# Mutating a nanobody interface against a HicA family toxin

The nanobody covered a patch of β-strands on its target, a HicA family toxin from a type II toxin-antitoxin system, along with an adjoining loop and the C-terminal tail. Every structure and binding outcome here was predicted by computation, and none was measured.

Target sequence: MTFTAKTEKIKSALTSKGFVKEERSKHTFYILVVDGKKTPIHTKLSRGSKEYSKKLLSFMREQLGFEKMRELKDFIECPMSKEEYVRILEERGRI

Starting nanobody: QVQLVESGGGLVQPGGSLRLSCAASGRNADLDEMNWVRQPPGKGLEWVSGIVDDDDFKTYADSVEGRFTIIRDNDKKMVYLQMTSLKTEDTAVYYCAKGPITLRKRREDYEGQGTQVTVSS

A model of the two together, with the target as the first chain:
Amino acid sequence: MTFTAKTEKIKSALTSKGFVKEERSKHTFYILVVDGKKTPIHTKLSRGSKEYSKKLLSFMREQLGFEKMRELKDFIECPMSKEEYVRILEERGRI
Amino acid sequence: QVQLVESGGGLVQPGGSLRLSCAASGRNADLDEMNWVRQPPGKGLEWVSGIVDDDDFKTYADSVEGRFTIIRDNDKKMVYLQMTSLKTEDTAVYYCAKGPITLRKRREDYEGQGTQVTVSS
């Protein structure tokens, strides 16, 4: 099954899960902050893209610490909470 | 198979400066995402800094931001960590790593031997 996602849904999910944005010329970068501390977890969104497809979502999946696309879908489409996301990262040693 | 060799560590007094080097060689020695991690004495690995993408997007742990600068030279296949205003808390073995990091790795799972930084009076 091919999953695509609207850029605005992705932005909302990142913000709600604790990512803070940093604007750059070509991209907006998002960095996860946990308990007020920056983590190595990051991703980026291109300016001007309205929707993300399979290839770009696969990169985002890896950057966000996910092993399966279903986890990324749950992150973006929100049954996954911020607390669940942080727990996943801790269990996988990403933070 | 990438090979990473760290160097540039040493003994410095608090407030001092060092520049660490990471030389990459072998196949897949591109530097698209590079990170520095460190292991303080008797503690686990902690992330220090990263550099990603063509934009040279740089990230820093809060404990080092403003004091450390990550630098990449793609032509020479080198990544540097310029450290200033060093504190005793910065004492650690420093490793560079290609790609996303896992802090659960043992020291033996890193490509290089690391380089020791000791900040002491």

Residues are numbered sequentially along each chain, without an antibody numbering scheme. In the starting model, the binder's CDR2 loop lay across target strand residues Phe29, His42 and Lys44. Binder Trp47 rested against target Thr39 and Pro40, binder Asp62 and Glu65 held target Lys38, and CDR3 ran along the tail. Each mutant was compared with the parent sequence, meaning the best design at that point.

## The strand face and the tail

F57Y with I101E was predicted to be severely damaging. In the parent, binder Phe57 had lain against target Glu22, Arg24, Phe29 and Ile31, and binder Ile101 against target Pro40. The mutant could not be placed reliably on the toxin. Putting a carboxylate against a nonpolar proline was a plausible cost, though the added tyrosine hydroxyl could also have mattered.

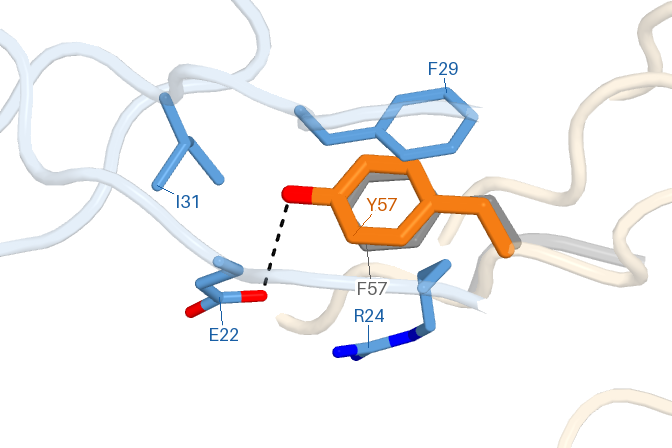
F57Y beside target Glu22, Arg24, Phe29 and Ile31, with the old side chain gray, the new one orange and target residues blue. The close-ups each come from a single predicted structure, whose polar contacts are dashed; a bond that most other predictions lack is treated as absent in the text.

E33Y with T102I left predicted affinity about the same. Binder Tyr33 reached target His42, which the glutamate had only grazed, while Ile102 loosened the threonine's contact with target Gly93. Binder Asp55 and Ile101 also lost their packing against target Phe29 and Pro40, respectively. Gains and losses may have cancelled, and the parent sequence was kept.

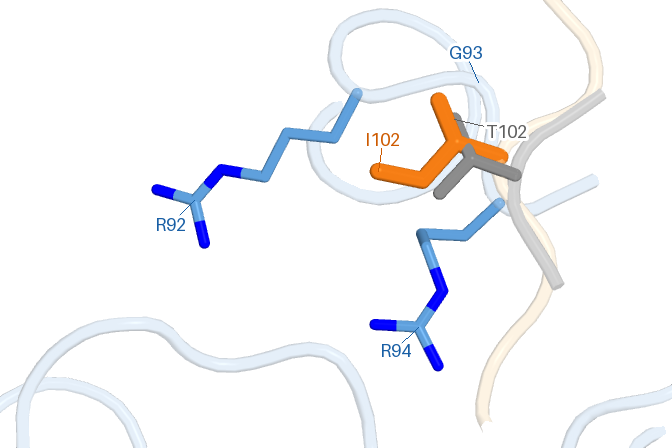
T102I near target Arg92, Gly93 and Arg94.

V52I with R104G was predicted to be tolerated, without a gain to carry forward. Binder Ile52 met target His42 as valine had. Glycine gave up the arginine's hydrogen bond to the target Glu90 backbone and most of its contact with Gly93, suggesting that the arginine was dispensable.

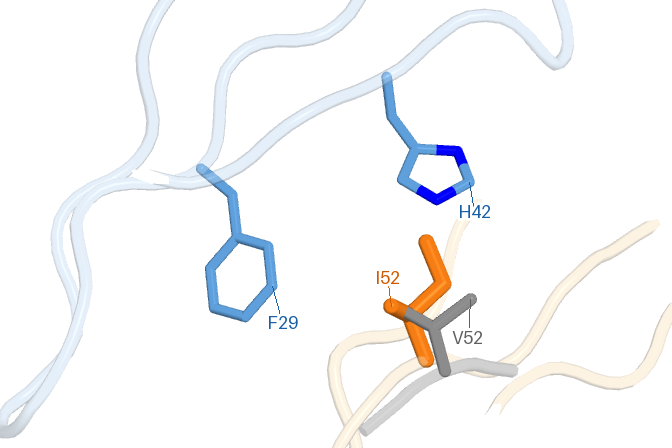
V52I beside target Phe29 and His42.

D54E with R104K gave higher predicted affinity and became the parent sequence. Binder Lys104 donated a hydrogen bond to the backbone of target Glu91, where arginine had used Glu90, and stayed against Gly93. Binder Thr102 traded packing for a hydrogen bond to the target Gly93 backbone. Exposed carbonyls at a helix end suit a positive donor, so a better fit there was plausible. Binder Glu54 only brushed target Lys44, but its share could not be separated.

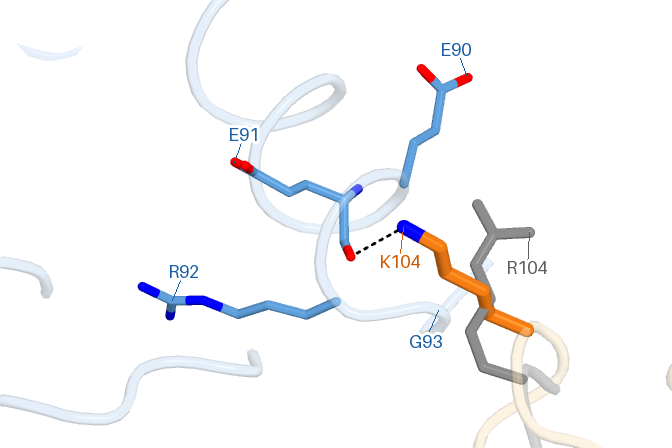
R104K beside target Glu90, Glu91, Arg92 and Gly93.

## CDR3 between target Pro40 and the tail

I101V with T102D was predicted to be advantageous, and both mutations were carried forward. Binder Val101 kept the isoleucine's contact with target Pro40 and its backbone hydrogen bond to target Arg94. Binder Asp102 lost the threonine's hydrogen bond and merely skimmed target Arg92 and Gly93. These contacts did not explain the gain.

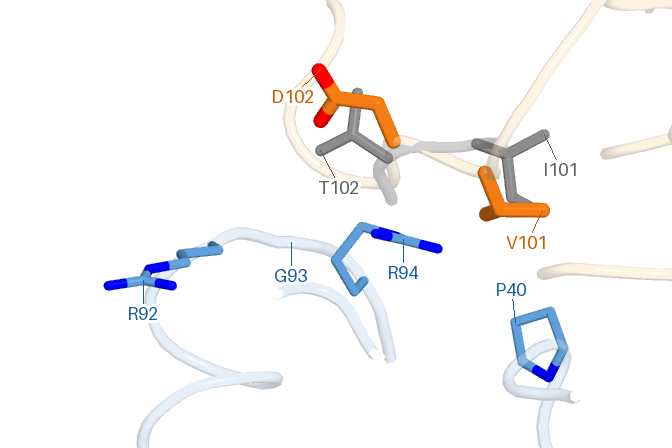
I101V and T102D with target Pro40, Arg92, Gly93 and Arg94.

E54W with V101N gave much lower predicted affinity. No dependable bound arrangement emerged. Asparagine put a polar amide where binder Val101 had met target Pro40, which may have spoiled a nonpolar contact. The bulky tryptophan, replacing a glutamate at the fringe of target His27 and Lys44, was another possible cause.

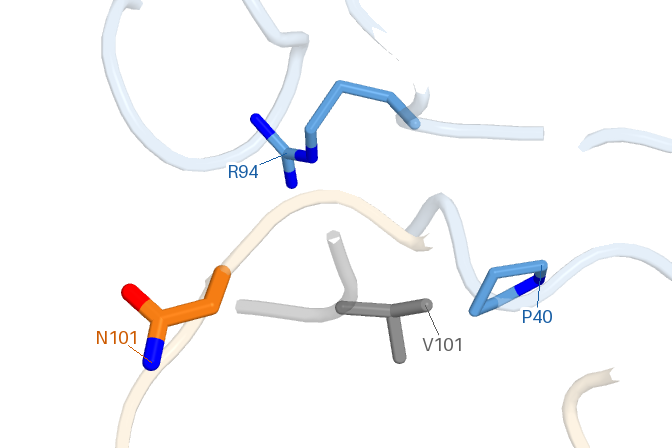
V101N laid onto the parent's pose, with target Pro40 and Arg94.

V101Y with L103M was predicted to be strongly damaging. Binder Leu103 had leaned on target Ile95 while its backbone hydrogen-bonded to that of target Gly93. With no trustworthy pose for the mutant, the cause stayed uncertain: tyrosine may have been too large beside target Pro40, or flexible methionine a poor substitute for leucine.

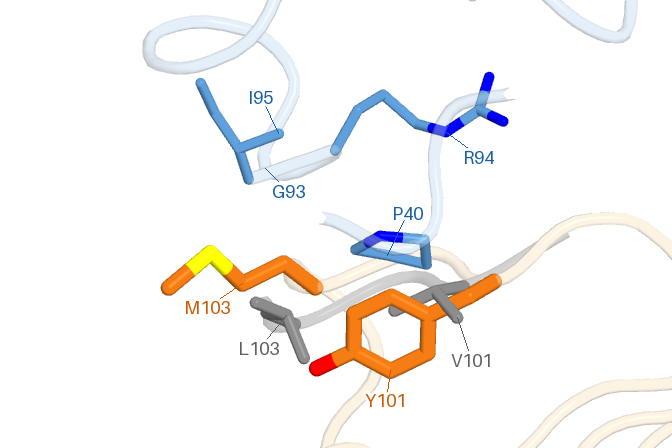
V101Y and L103M with target Pro40, Gly93, Arg94 and Ile95.

## Around target Lys44 and Arg94

D53Y with P100E made little difference to predicted affinity and was not kept. Binder Tyr53 gave up the aspartate's salt bridge to target Lys44 but spread over Phe29, His42, Thr43, Lys44 and Gln63, hydrogen-bonding to His42. Binder Glu100 touched target Arg94 but also approached target Glu62, where repulsion may have offset the wider contact.

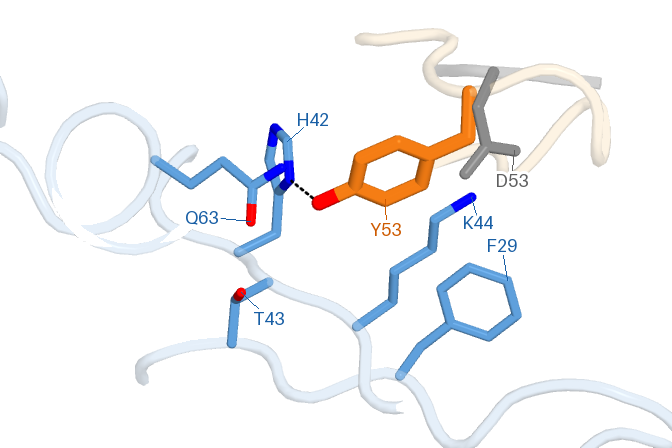
D53Y among target Phe29, His42, Thr43, Lys44 and Gln63.

D53V with D102L was predicted to be tolerated, and the parent stayed. Binder Val53 lost the aspartate's contacts with target Phe29 and Lys44, although binder Val52 now reached Phe29. Binder Leu102 remained as peripheral as the aspartate it replaced. The salt bridge from position 53 therefore seemed inessential.

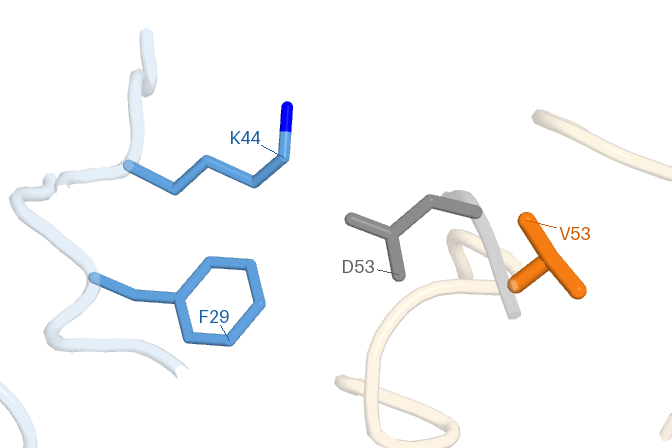
D53V near target Phe29 and Lys44.

P100K with D102H was predicted to be neutral and was not adopted. Both new side chains met target Arg94, and binder Lys100 also reached target Gln63, whereas their predecessors had hardly touched the toxin. The salt bridge to target Lys44 passed from binder Asp53 to Glu54, and binder Thr59 left target Ile31, perhaps balancing the additions.

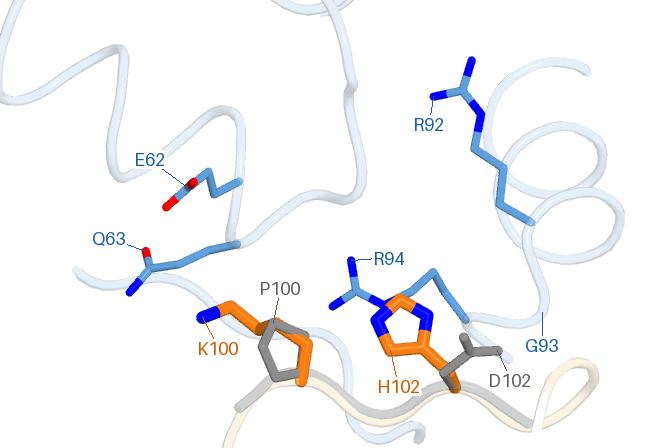
P100K and D102H with target Glu62, Gln63, Arg92, Gly93 and Arg94.

## CDR2 across the strand face

D53W with D55E was predicted to be advantageous and entered the parent sequence. Binder Trp53 covered target Phe29, His42, Thr43 and Lys44. Binder Glu55 kept the hydrogen bond to target His27, touched Phe29 and took over the Lys44 salt bridge, while binder Asp62 gained one with target Lys38. The longer acid apparently preserved charge pairing as the indole covered the strands, though neither mutation was tested alone.

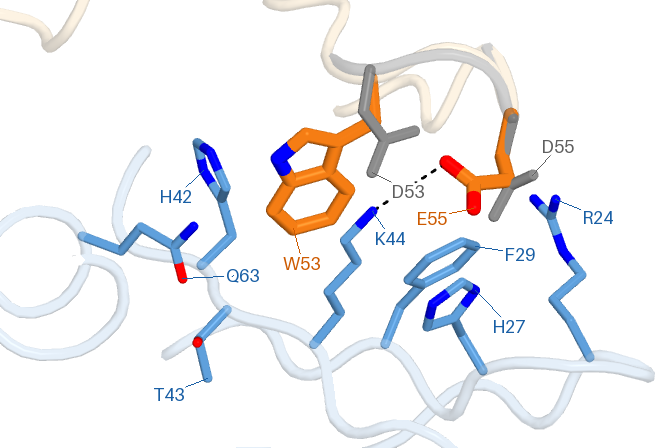
D53W and D55E among target Arg24, His27, Phe29, His42, Thr43, Lys44 and Gln63.

E55K with V101I lowered predicted affinity sharply. Binder Lys55 lost all of the glutamate's contacts with target His27, Phe29 and Lys44, whereas Ile101 made the same contacts as valine. Since isoleucine had served in earlier parents, the charge reversal near target Lys44 was the likelier cause.

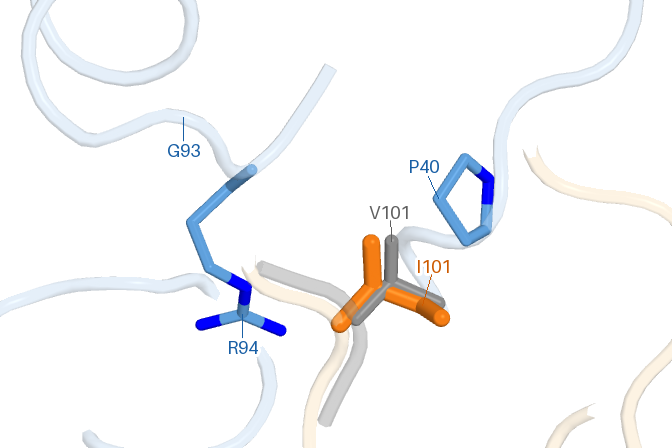
V101I with target Pro40, Gly93 and Arg94.

V52K with F57I was predicted to be highly damaging. Binder Lys52 still touched target His42, and Ile57 still touched target Phe29, but binder Glu55 slipped off Phe29 and binder Asp62 lost its salt bridge. A positive charge near target Lys44 or the loss of an aromatic partner for Phe29 could have been responsible.

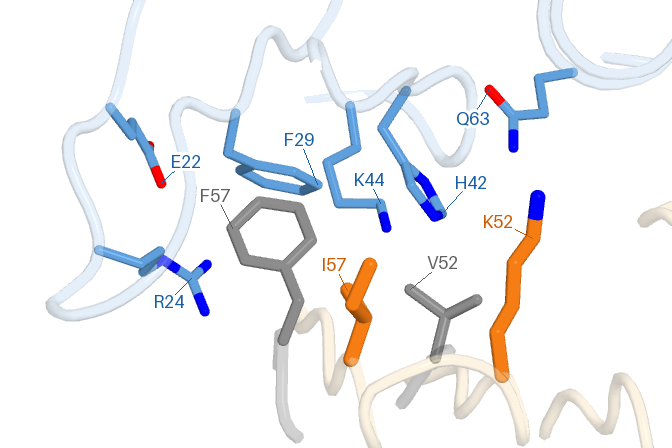
V52K and F57I with target Glu22, Arg24, Phe29, His42, Lys44 and Gln63.

For F57M with T59S, predicted affinity was far lower. Binder Met57 stayed against target Phe29, but Ser59, lacking the threonine's methyl group, no longer reached target Ile31. Binder Trp53 also came away from target Phe29, His42 and Thr43, suggesting that these neighboring side chains supported one another's fit.

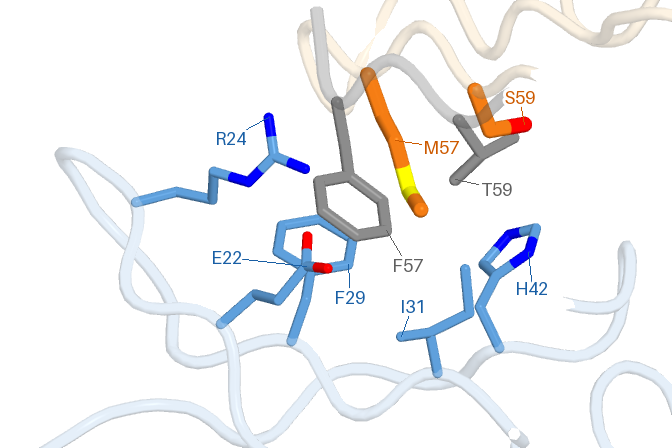
F57M and T59S with target Glu22, Arg24, Phe29, Ile31 and His42.

E33N with W53H was predicted to be tolerated, leaving the parent in place. Neither new side chain held a steady contact, so the tryptophan's broad coverage vanished, as did the salt bridges from binder Glu55 and Asp62. Binder Glu54 moved against target His27, Phe29 and Lys44, which may have compensated.

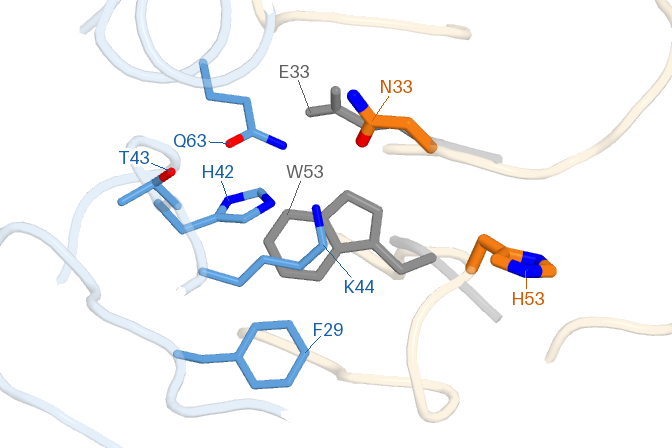
E33N and W53H with target Phe29, His42, Thr43, Lys44 and Gln63.

## The tail backbone and target His42

V101P with L103A gave much lower predicted affinity. Binder Pro101 still met target Pro40 but lost the backbone hydrogen bond to Arg94, possibly because proline constrained the loop. Binder Ala103 retained its backbone bond to target Gly93 but fell short of Ile95. That backbone pairing was apparently insufficient by itself.

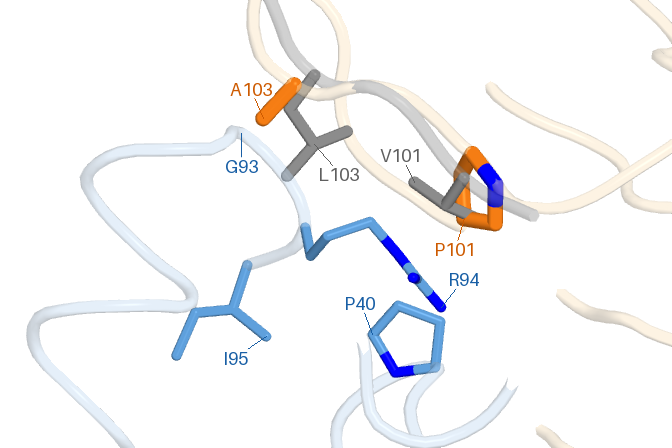
V101P and L103A with target Pro40, Gly93, Arg94 and Ile95.

V52S with W53H was predicted to be damaging. Both positions lost touch with the toxin, and binder Glu55 let go of target His27, Phe29 and Lys44. New contacts from binder Asp56 and Phe57 did not make up the difference. Because His53 had been tolerated alongside E33N, suspicion fell on removing the valine that had rested against target His42.

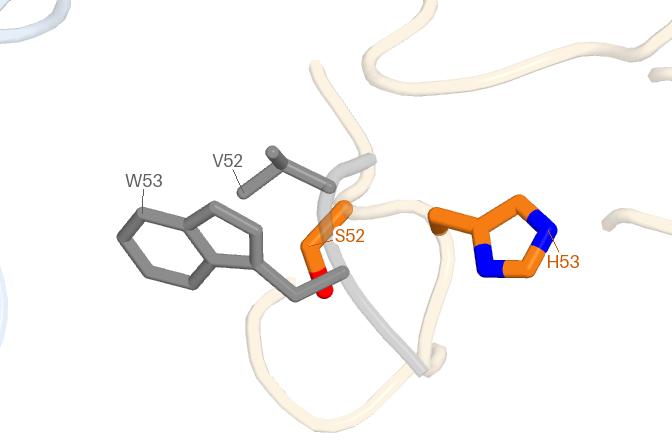
V52S and W53H, with the parent laid onto the new pose and no target residue close enough to draw.

With E33Y and L103W, predicted affinity was lower. Binder Tyr33 reached target His42, while Trp103 kept the leucine's contacts and added packing along the tail and a hydrogen bond to the target Arg94 backbone. However, binder Trp53 lost target Phe29, His42 and Thr43. Accommodating the larger rings may have disturbed the fit across the strands.

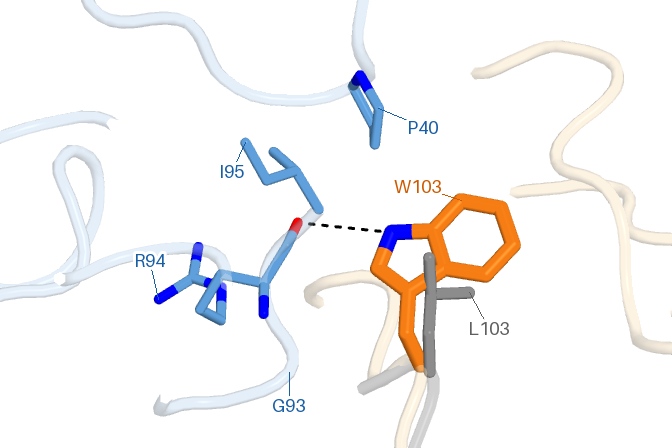
L103W with target Pro40, Gly93, Arg94 and Ile95.

V101T with L103P was predicted to be severely damaging. Binder Thr101, similar to valine in shape but more polar, only grazed target Pro40 and Arg94. Binder Pro103, having no backbone NH, lost the hydrogen bond to target Gly93, and it also left Ile95. The pose shifted and binder Val52 and Trp53 left target His42, suggesting that CDR3 helped position CDR2.

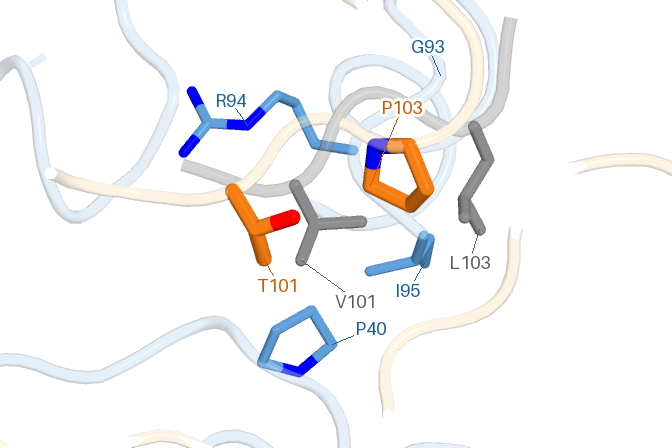
V101T and L103P with target Pro40, Gly93, Arg94 and Ile95.

## The whole interface

The best design carried D53W, D54E, D55E, I101V, T102D and R104K. Its predicted affinity was far higher than that of the starting nanobody, and its interface was modelled with confidence.

Final nanobody: QVQLVESGGGLVQPGGSLRLSCAASGRNADLDEMNWVRQPPGKGLEWVSGIVWEEDFKTYADSVEGRFTIIRDNDKKMVYLQMTSLKTEDTAVYYCAKGPVDLKKRREDYEGQGTQVTVSS

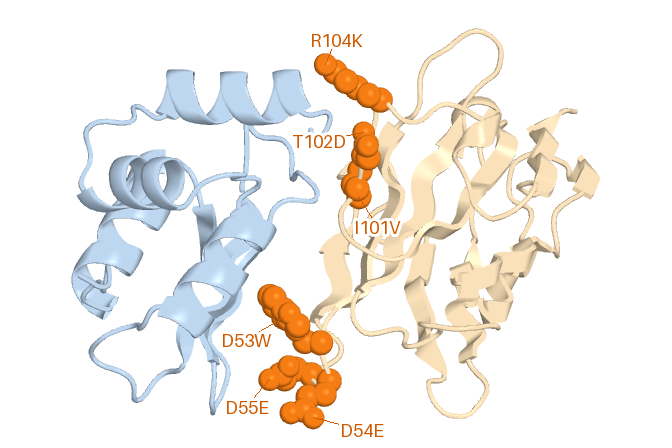
The final complex, with the target pale blue, the binder pale orange and side chains that differ from the start as orange spheres.

Because mutations came in pairs, preferences at single positions remained inferences. In CDR3, the predictions favored valine or isoleucine at binder 101 against target Pro40, and leucine at 103 against target Ile95, with its backbone paired to Gly93. Binder Lys104 suited the end of the target helix, while positions 100 and 102 accepted varied chemistry.

On the strands, they favored a branched nonpolar residue at binder 52 against target His42, and an acid at 55 near target His27 and Lys44, best as glutamate alongside Trp53, although 53 accepted several side chains. They also favored keeping binder Phe57 and Thr59 over target Phe29 and Ile31. Binder Trp47, Asp62 and Glu65 held the target loop from Lys38 to Pro40 but were never varied.

The changes to avoid, on these predictions, were lysine at binder 52 or 55, serine at 52 or 59, polar or aromatic side chains at 101, replacements for Phe57 or Leu103, and proline where the CDR3 backbone bonded to the toxin's tail.